User: An arginine on a helix of a bacterial antibiotic biosynthesis monooxygenase meets an antibody Fv in three ways: through a salt bridge, an aromatic ring and a backbone hydrogen bond. What surrounds it?

Target: MAFVRIGQFRALPDTTEQLRAVYEAEAIPAIRAANGNISAVLLQQHQARDTFMAITVWSTAEDAERYDRSGEAAAMVDKIRFAFAGPPSLSTYQAFGIPQQA

Starting Fv: VH: EVQLVQSGAEVKKPGSSVKVSCKASGGSFSSDFISWVRQAPGQGLEWMGAISIVDGTANYAQKFQGRVTITADESTSTAYMELSSLRSEDTAVYYCARFEIMFFVLDYWGQGTLVTVSS VL: NFMLTQPHSVSESPGKTVTISCTRSSGKIGSGALQWYQQRPGSAPTTVIYEFFFRPSGVPDRFSGSIDSSSNSASLTISGLKTEDEADYYCQSADALDIYLIFGGGTKLTVL

Predicted structure:
Amino acid sequence: MAFVRIGQFRALPDTTEQLRAVYEAEAIPAIRAANGNISAVLLQQHQARDTFMAITVWSTAEDAERYDRSGEAAAMVDKIRFAFAGPPSLSTYQAFGIPQQA
Amino acid sequence: EVQLVQSGAEVKKPGSSVKVSCKASGGSFSSDFISWVRQAPGQGLEWMGAISIVDGTANYAQKFQGRVTITADESTSTAYMELSSLRSEDTAVYYCARFEIMFFVLDYWGQGTLVTVSS
Amino acid sequence: NFMLTQPHSVSESPGKTVTISCTRSSGKIGSGALQWYQQRPGSAPTTVIYEFFFRPSGVPDRFSGSIDSSSNSASLTISGLKTEDEADYYCQSADALDIYLIFGGGTKLTVL
């Protein structure tokens, strides 16, 4: 059963390009290398350009919990802390539906 | 909400061991850590180590490596800290505290356990 | 691991503003999360700032946190100082991958 972690935060106005660059070059590869990771994506809200959502999808809740307990999730937060304008929030979901492979 | 309740004060002789318990109630502990922090009289806070309740993995401050053992019993939501080869310098209040792994903030603290080491 | 250095004591009059520094010995100050705790005599510490800047619910907005990258430090600022603010204050950071916590040495705040 797929498990989804969603981190939401606002970014400081002068940091959004660097934030995207760091996330793509450093955060996504590290997350994608974790056991059980299905995907990792950073979303920027279409109109409120300072609002971001970091979504990671995991094969199981246990895989996502192991990613958290290993300190890897916190180390990813450390990489992007420079951009925070407000406290990040985390929410987690059990995914229902049919993800289809091509 | 979350409460951490520790075992009572202890008086110990040099060279012996002490085992302090920390029972957690309320909240979920599946992704949380229990940390042990001590404070000698008139001194600052000193981190000793922490344990994941879920997988039993413990991490220790180097100063205490070899003398401290931190364990947990998930079924009772209880963490334990055992300090061996006690010396008078180990006289302190020993706290357990929960930290949320995302920020490593110690957001809930036990009441503290006074351990006195004297001959 | 790294060390966090705080002044041993600070003092200021009621109504004034005080700032307590927390300087990291190696690696950048922002490379780990950082918290501030208040401890009154005979009590366990309580969180006044987490993740450098943020107040838990119930902490007055006269408490604030900041970073100074040039001095590799974080600071706790208490404005509108009250006698009830007299306490010991500790900063605490962590190494995320080693799951290791570090406390500063503590600062005694006296309100005169």

Expert: That is target R81, met by LC E51, F52 and G30, respectively. HC and LC mark the binder's heavy and light chains, each numbered sequentially. HC D55 pairs with target R69, while HC 101 to 104, in CDR-H3, lie against target D68, V77, P88 and A74. All structures and binding outcomes here are computed predictions, not measurements.

User: How does the candidate LC G32->N + LC A33->D fare?

Expert: It ranks far worse than the start. Both original CDR-L1 residues graze target D78 and R81, and the candidate has no reliable placement. Crowding, or repulsion from target D78, may be responsible.

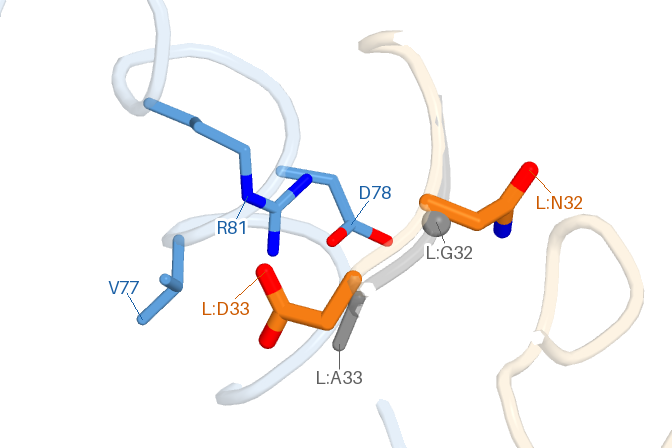
LC G32->N + LC A33->D near target V77, D78 and R81, with old side chains gray, new ones orange and target residues blue. Only one of the repeated predictions is pictured each time, with dashes for its possible hydrogen bonds; a bond that most other predictions lack is treated as absent in the text.

User: And HC I101->F + LC A96->R?

Expert: This ranks much worse. HC I101 rests on target D68, and LC A96 on target A74 and A75. Bulkier replacements may not fit against these helical residues, though their contacts are uncertain.

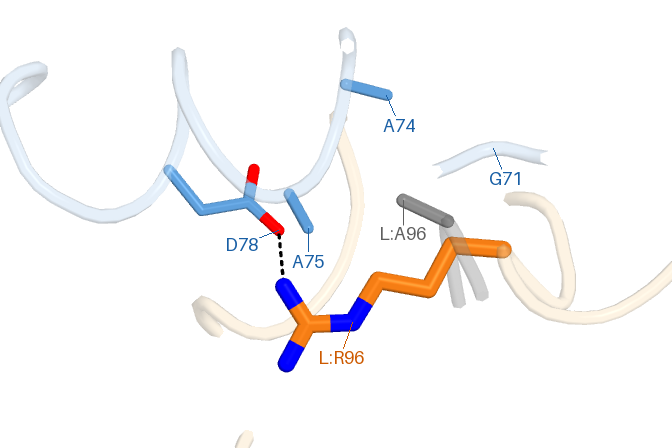
LC A96->R near target G71, A74, A75 and D78.

User: What about HC I101->V + LC F54->W + LC L97->K?

Expert: The trio ranks far worse. The originals cover target D68, G86 and P87, and E72 and A75, respectively. With no dependable new pose, the contacts leave the drop unexplained.

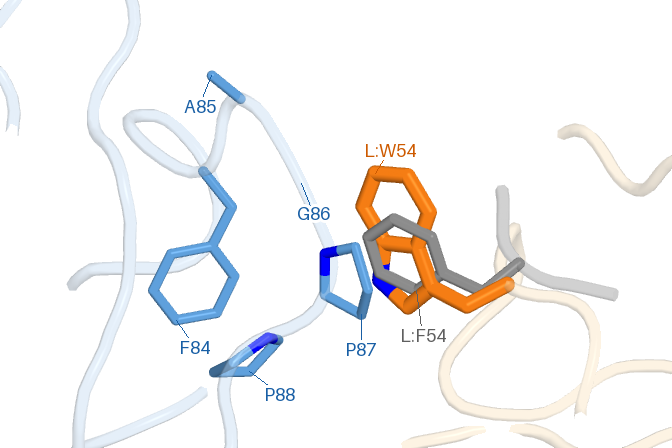
LC F54->W beside target F84 through P88.

User: HC I101->L + LC Y50->D?

Expert: That candidate ranks much worse and cannot be placed confidently. It reshapes the side chain on target D68 and puts a charge where a framework tyrosine brushes target P87. Either could be costly.

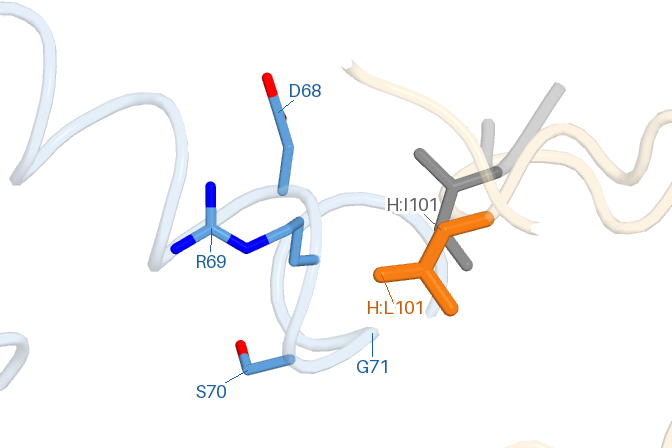
HC I101->L beside target D68 through G71.

User: What happens with LC K28->N + LC F52->D?

Expert: It ranks far worse. LC K28 has no stable target contact, whereas LC F52 lies against target R81. Losing that ring is the likelier cause, although the new geometry is unresolved.

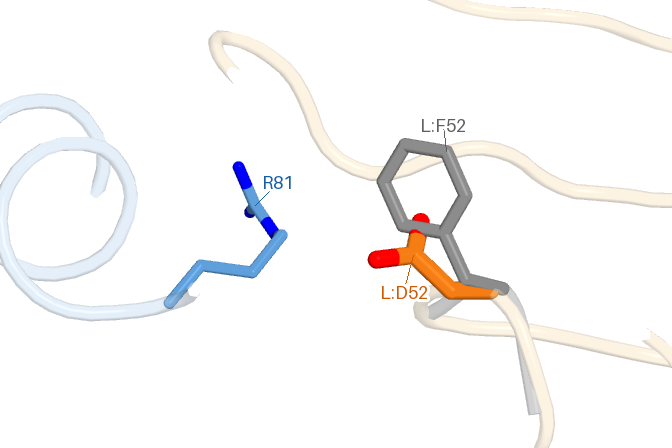
LC F52->D beside target R81.

User: How about HC S30->R + LC F54->W?

Expert: This pair ranks better and becomes the running best. In CDR-H1, serine only skims target E65 and R69. Arginine forms a salt bridge with the former and a backbone hydrogen bond with the latter, despite their like charges. In CDR-L2, tryptophan keeps the packing on target G86 and P87. The new bridge may explain the gain, but neither substitution is isolated.

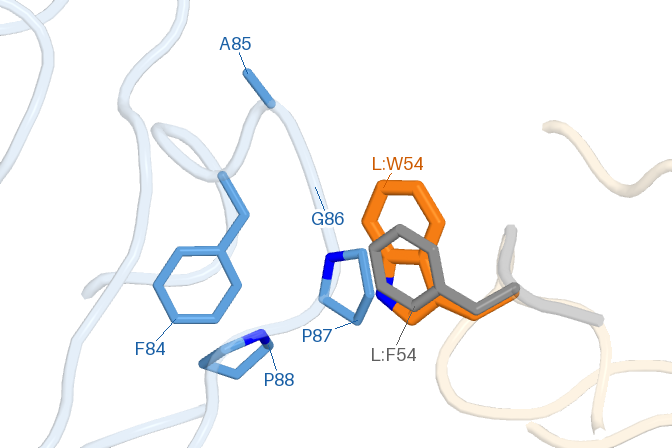
LC F54->W beside target F84 through P88.

User: From there, HC M102->V + LC S31->Y + LC A96->T?

Expert: Together they rank far worse, with no trustworthy pose. In the running best, HC M102 reaches target L90, LC S31 grazes target D78 and R81, and LC A96 sits on target A74 and A75. Valine may fall short, or the larger LC residues may crowd the helix.

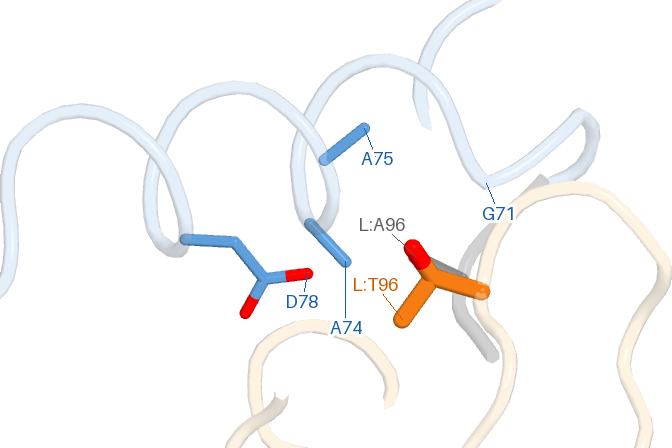
LC A96->T near target G71, A74, A75 and D78.

User: What of LC A33->S + LC L97->K?

Expert: It ranks much worse. The alanine lightly touches target D78 and R81, and the leucine lies on target E72 and A75. Both positions become polar, but without a reliable structure the cause is unclear.

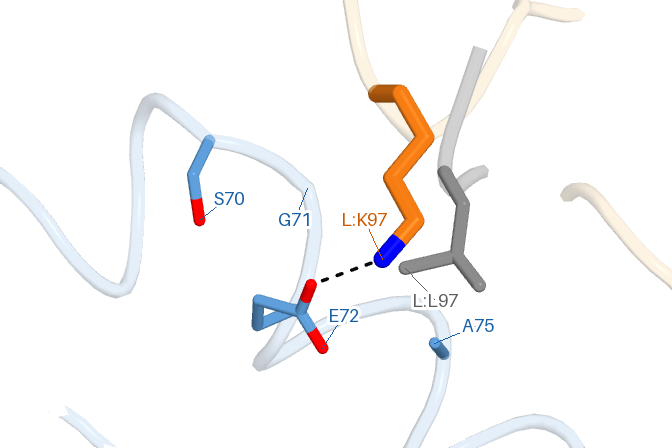
LC L97->K near target S70, G71, E72 and A75.

User: And LC W54->L + LC L97->Q?

Expert: Against the running best, it ranks far worse. Leucine may poorly replace a flat ring over target G86 and P87, while glutamine makes the contact at target E72 and A75 more polar. Where either ends up is uncertain.

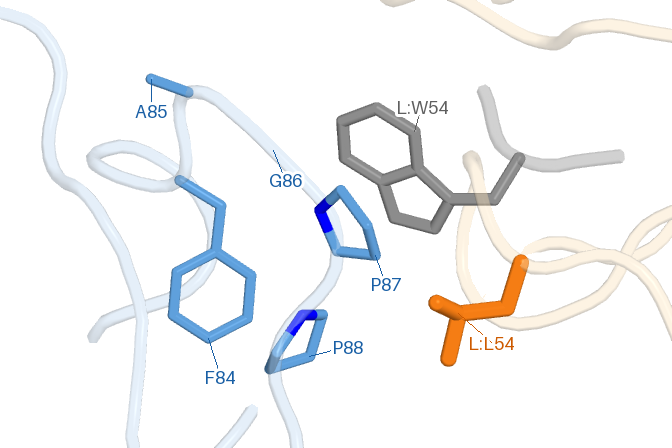
LC W54->L beside target F84 through P88.

User: HC M102->L + LC F52->Y?

Expert: The candidate ranks better, and both substitutions carry forward. HC 102 shifts its packing from target L90 to A73 and V77, while tyrosine keeps a ring on target R81. Branched leucine may suit that nonpolar helix face, though the tyrosine could also contribute.

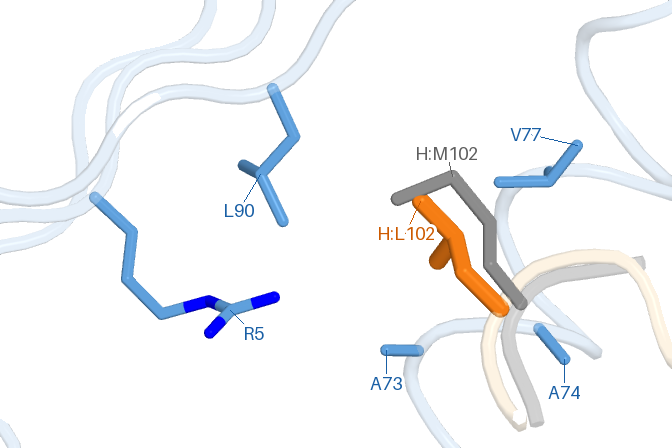
HC M102->L among target R5, A73, A74, V77 and L90.

User: How does HC S52->W + LC L97->Q do?

Expert: It ranks far worse and lacks a convincing pose. HC S52 just reaches target R69, where tryptophan may be too large. Glutamine again replaces the leucine on target E72 and A75, so it is also suspect.

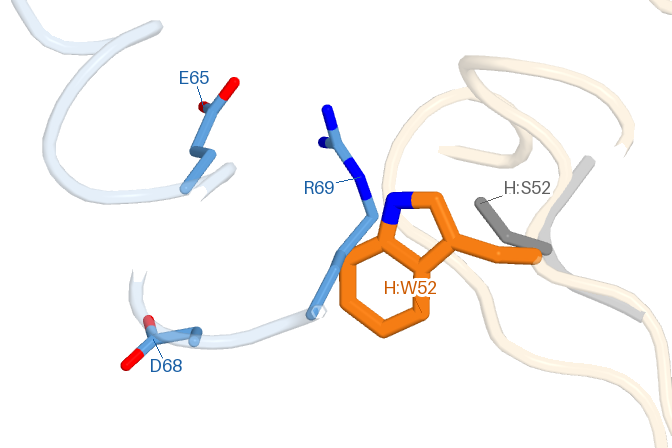
HC S52->W near target E65, D68 and R69.

User: What about LC G30->E + LC W54->F + LC I99->E?

Expert: These rank much worse. LC G30 makes a backbone hydrogen bond to target R81, LC W54 now covers target A85 through P87, and LC I99 skims target R69 through G71. The new contacts are unknown, but extra glutamates may be unwelcome at an already acid-rich site.

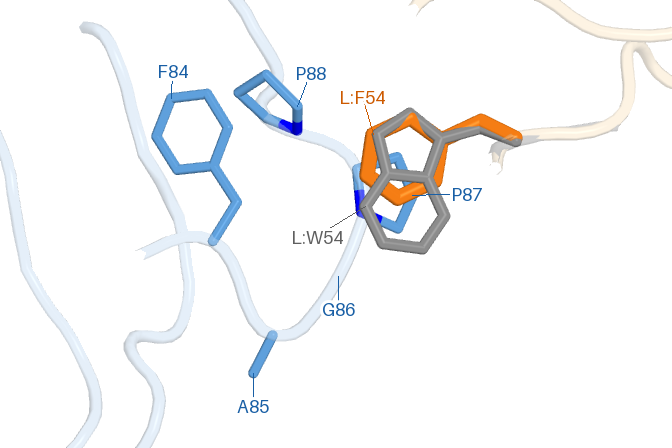
LC W54->F beside target F84 through P88.

User: And HC F104->N + LC S31->M + LC G32->H?

Expert: That combination ranks far worse, with no clear placement. Asparagine removes a hydrophobic partner for target A74, and two larger LC side chains may crowd target D78 and R81, which the originals only brush.

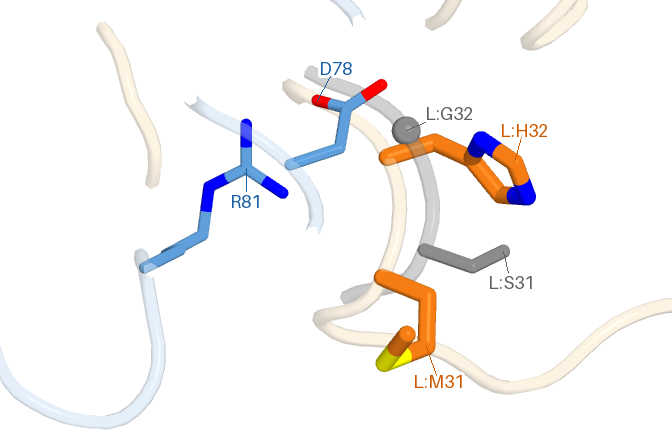
LC S31->M + LC G32->H near target D78 and R81.

User: HC F104->M + LC G32->S + LC L97->K?

Expert: This ranks better and takes over as the running best. Methionine preserves packing on target A74, and serine, like glycine, grazes target D78 and R81. Lysine trades leucine's packing on target E72 and A75 for a salt bridge with E72. That may help, but the same lysine appears in two much poorer candidates, so its value seems to depend on context.

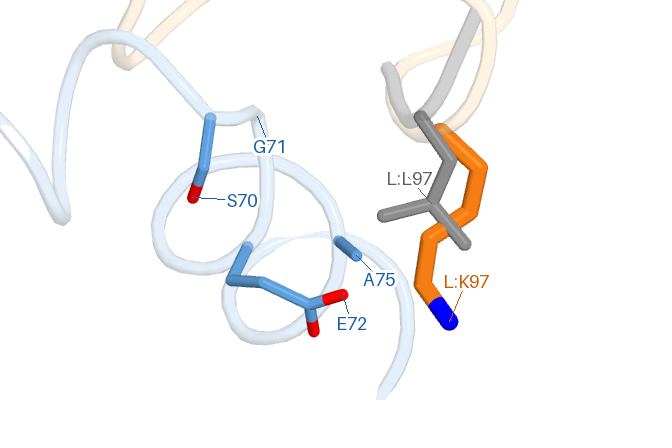
LC L97->K near target S70, G71, E72 and A75.

User: What happens with HC I101->V + HC F103->W?

Expert: It ranks about the same, so neither is kept. Valine loosens the contact with target D68, while tryptophan lies on target V77 and P88 as phenylalanine does, gaining no new partner.

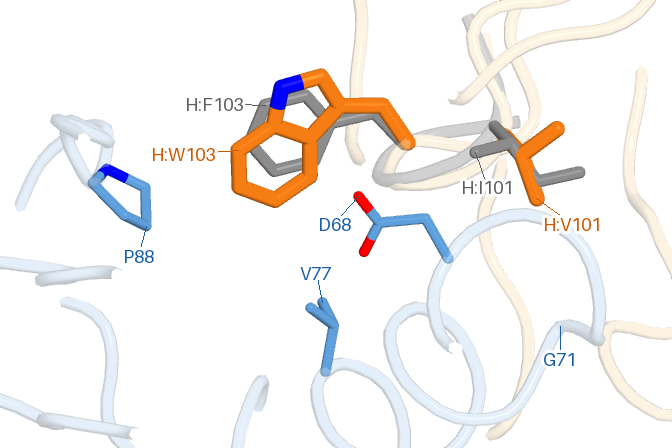
HC I101->V + HC F103->W near target D68, G71, V77 and P88.

User: And HC F33->L + HC F99->L + HC F103->W?

Expert: The ranking is essentially level, and the running best stands. HC 33 eases off target R69, HC 99 still lacks a steady contact, and HC 103 stays on target V77 and P88. Elsewhere, HC I101 gains target R69 and HC L102 loses a contact it has by now with target L90. These shifts may offset one another.

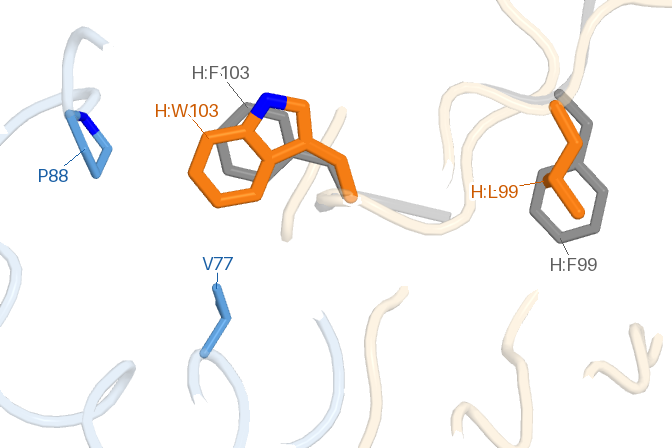
HC F99->L + HC F103->W with target V77 and P88.

User: Which design is best overall?

Expert: The one carrying HC S30->R + HC M102->L + HC F104->M + LC G32->S + LC F52->Y + LC F54->W + LC L97->K. It ranks far better than the start, with a confidently predicted interface.

Final Fv: VH: EVQLVQSGAEVKKPGSSVKVSCKASGGSFRSDFISWVRQAPGQGLEWMGAISIVDGTANYAQKFQGRVTITADESTSTAYMELSSLRSEDTAVYYCARFEILFMVLDYWGQGTLVTVSS VL: NFMLTQPHSVSESPGKTVTISCTRSSGKIGSSALQWYQQRPGSAPTTVIYEYFWRPSGVPDRFSGSIDSSSNSASLTISGLKTEDEADYYCQSADAKDIYLIFGGGTKLTVL

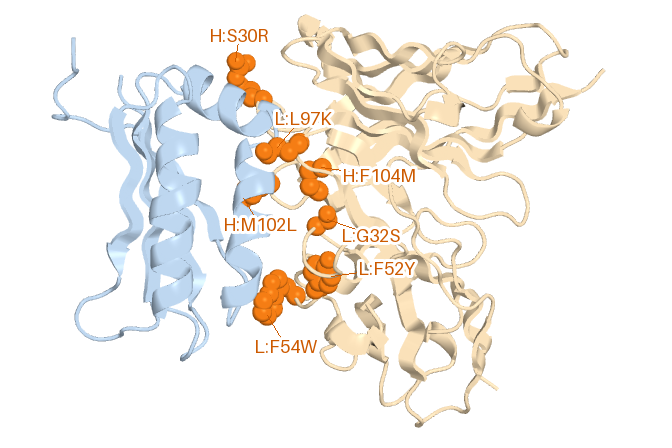
The final complex, with the target pale blue, the binder pale orange and substituted side chains as orange spheres.

User: What does this target want from a binder?

Expert: The predictions favor a hydrophobic CDR-H3: an aliphatic residue at HC 101 against target D68, leucine at HC 102 on target A73, V77 and L90, an aromatic at HC 103 on target V77 and P88, and methionine at HC 104 on target A74.

Around it, they favor matched charges: HC R30 with target E65, HC D55 with target R69, LC K97 with target E72, and LC E51 with target R81. That last arginine also takes the backbone bond from LC G30 and a ring at LC 52, while LC W54 covers target A85 through P87.

They argue against bulk at LC 30 to 33, LC 96 or HC 52, added LC acids, and removing the rings at LC 52 and 54. Because every candidate combines substitutions, each single-position preference remains an inference.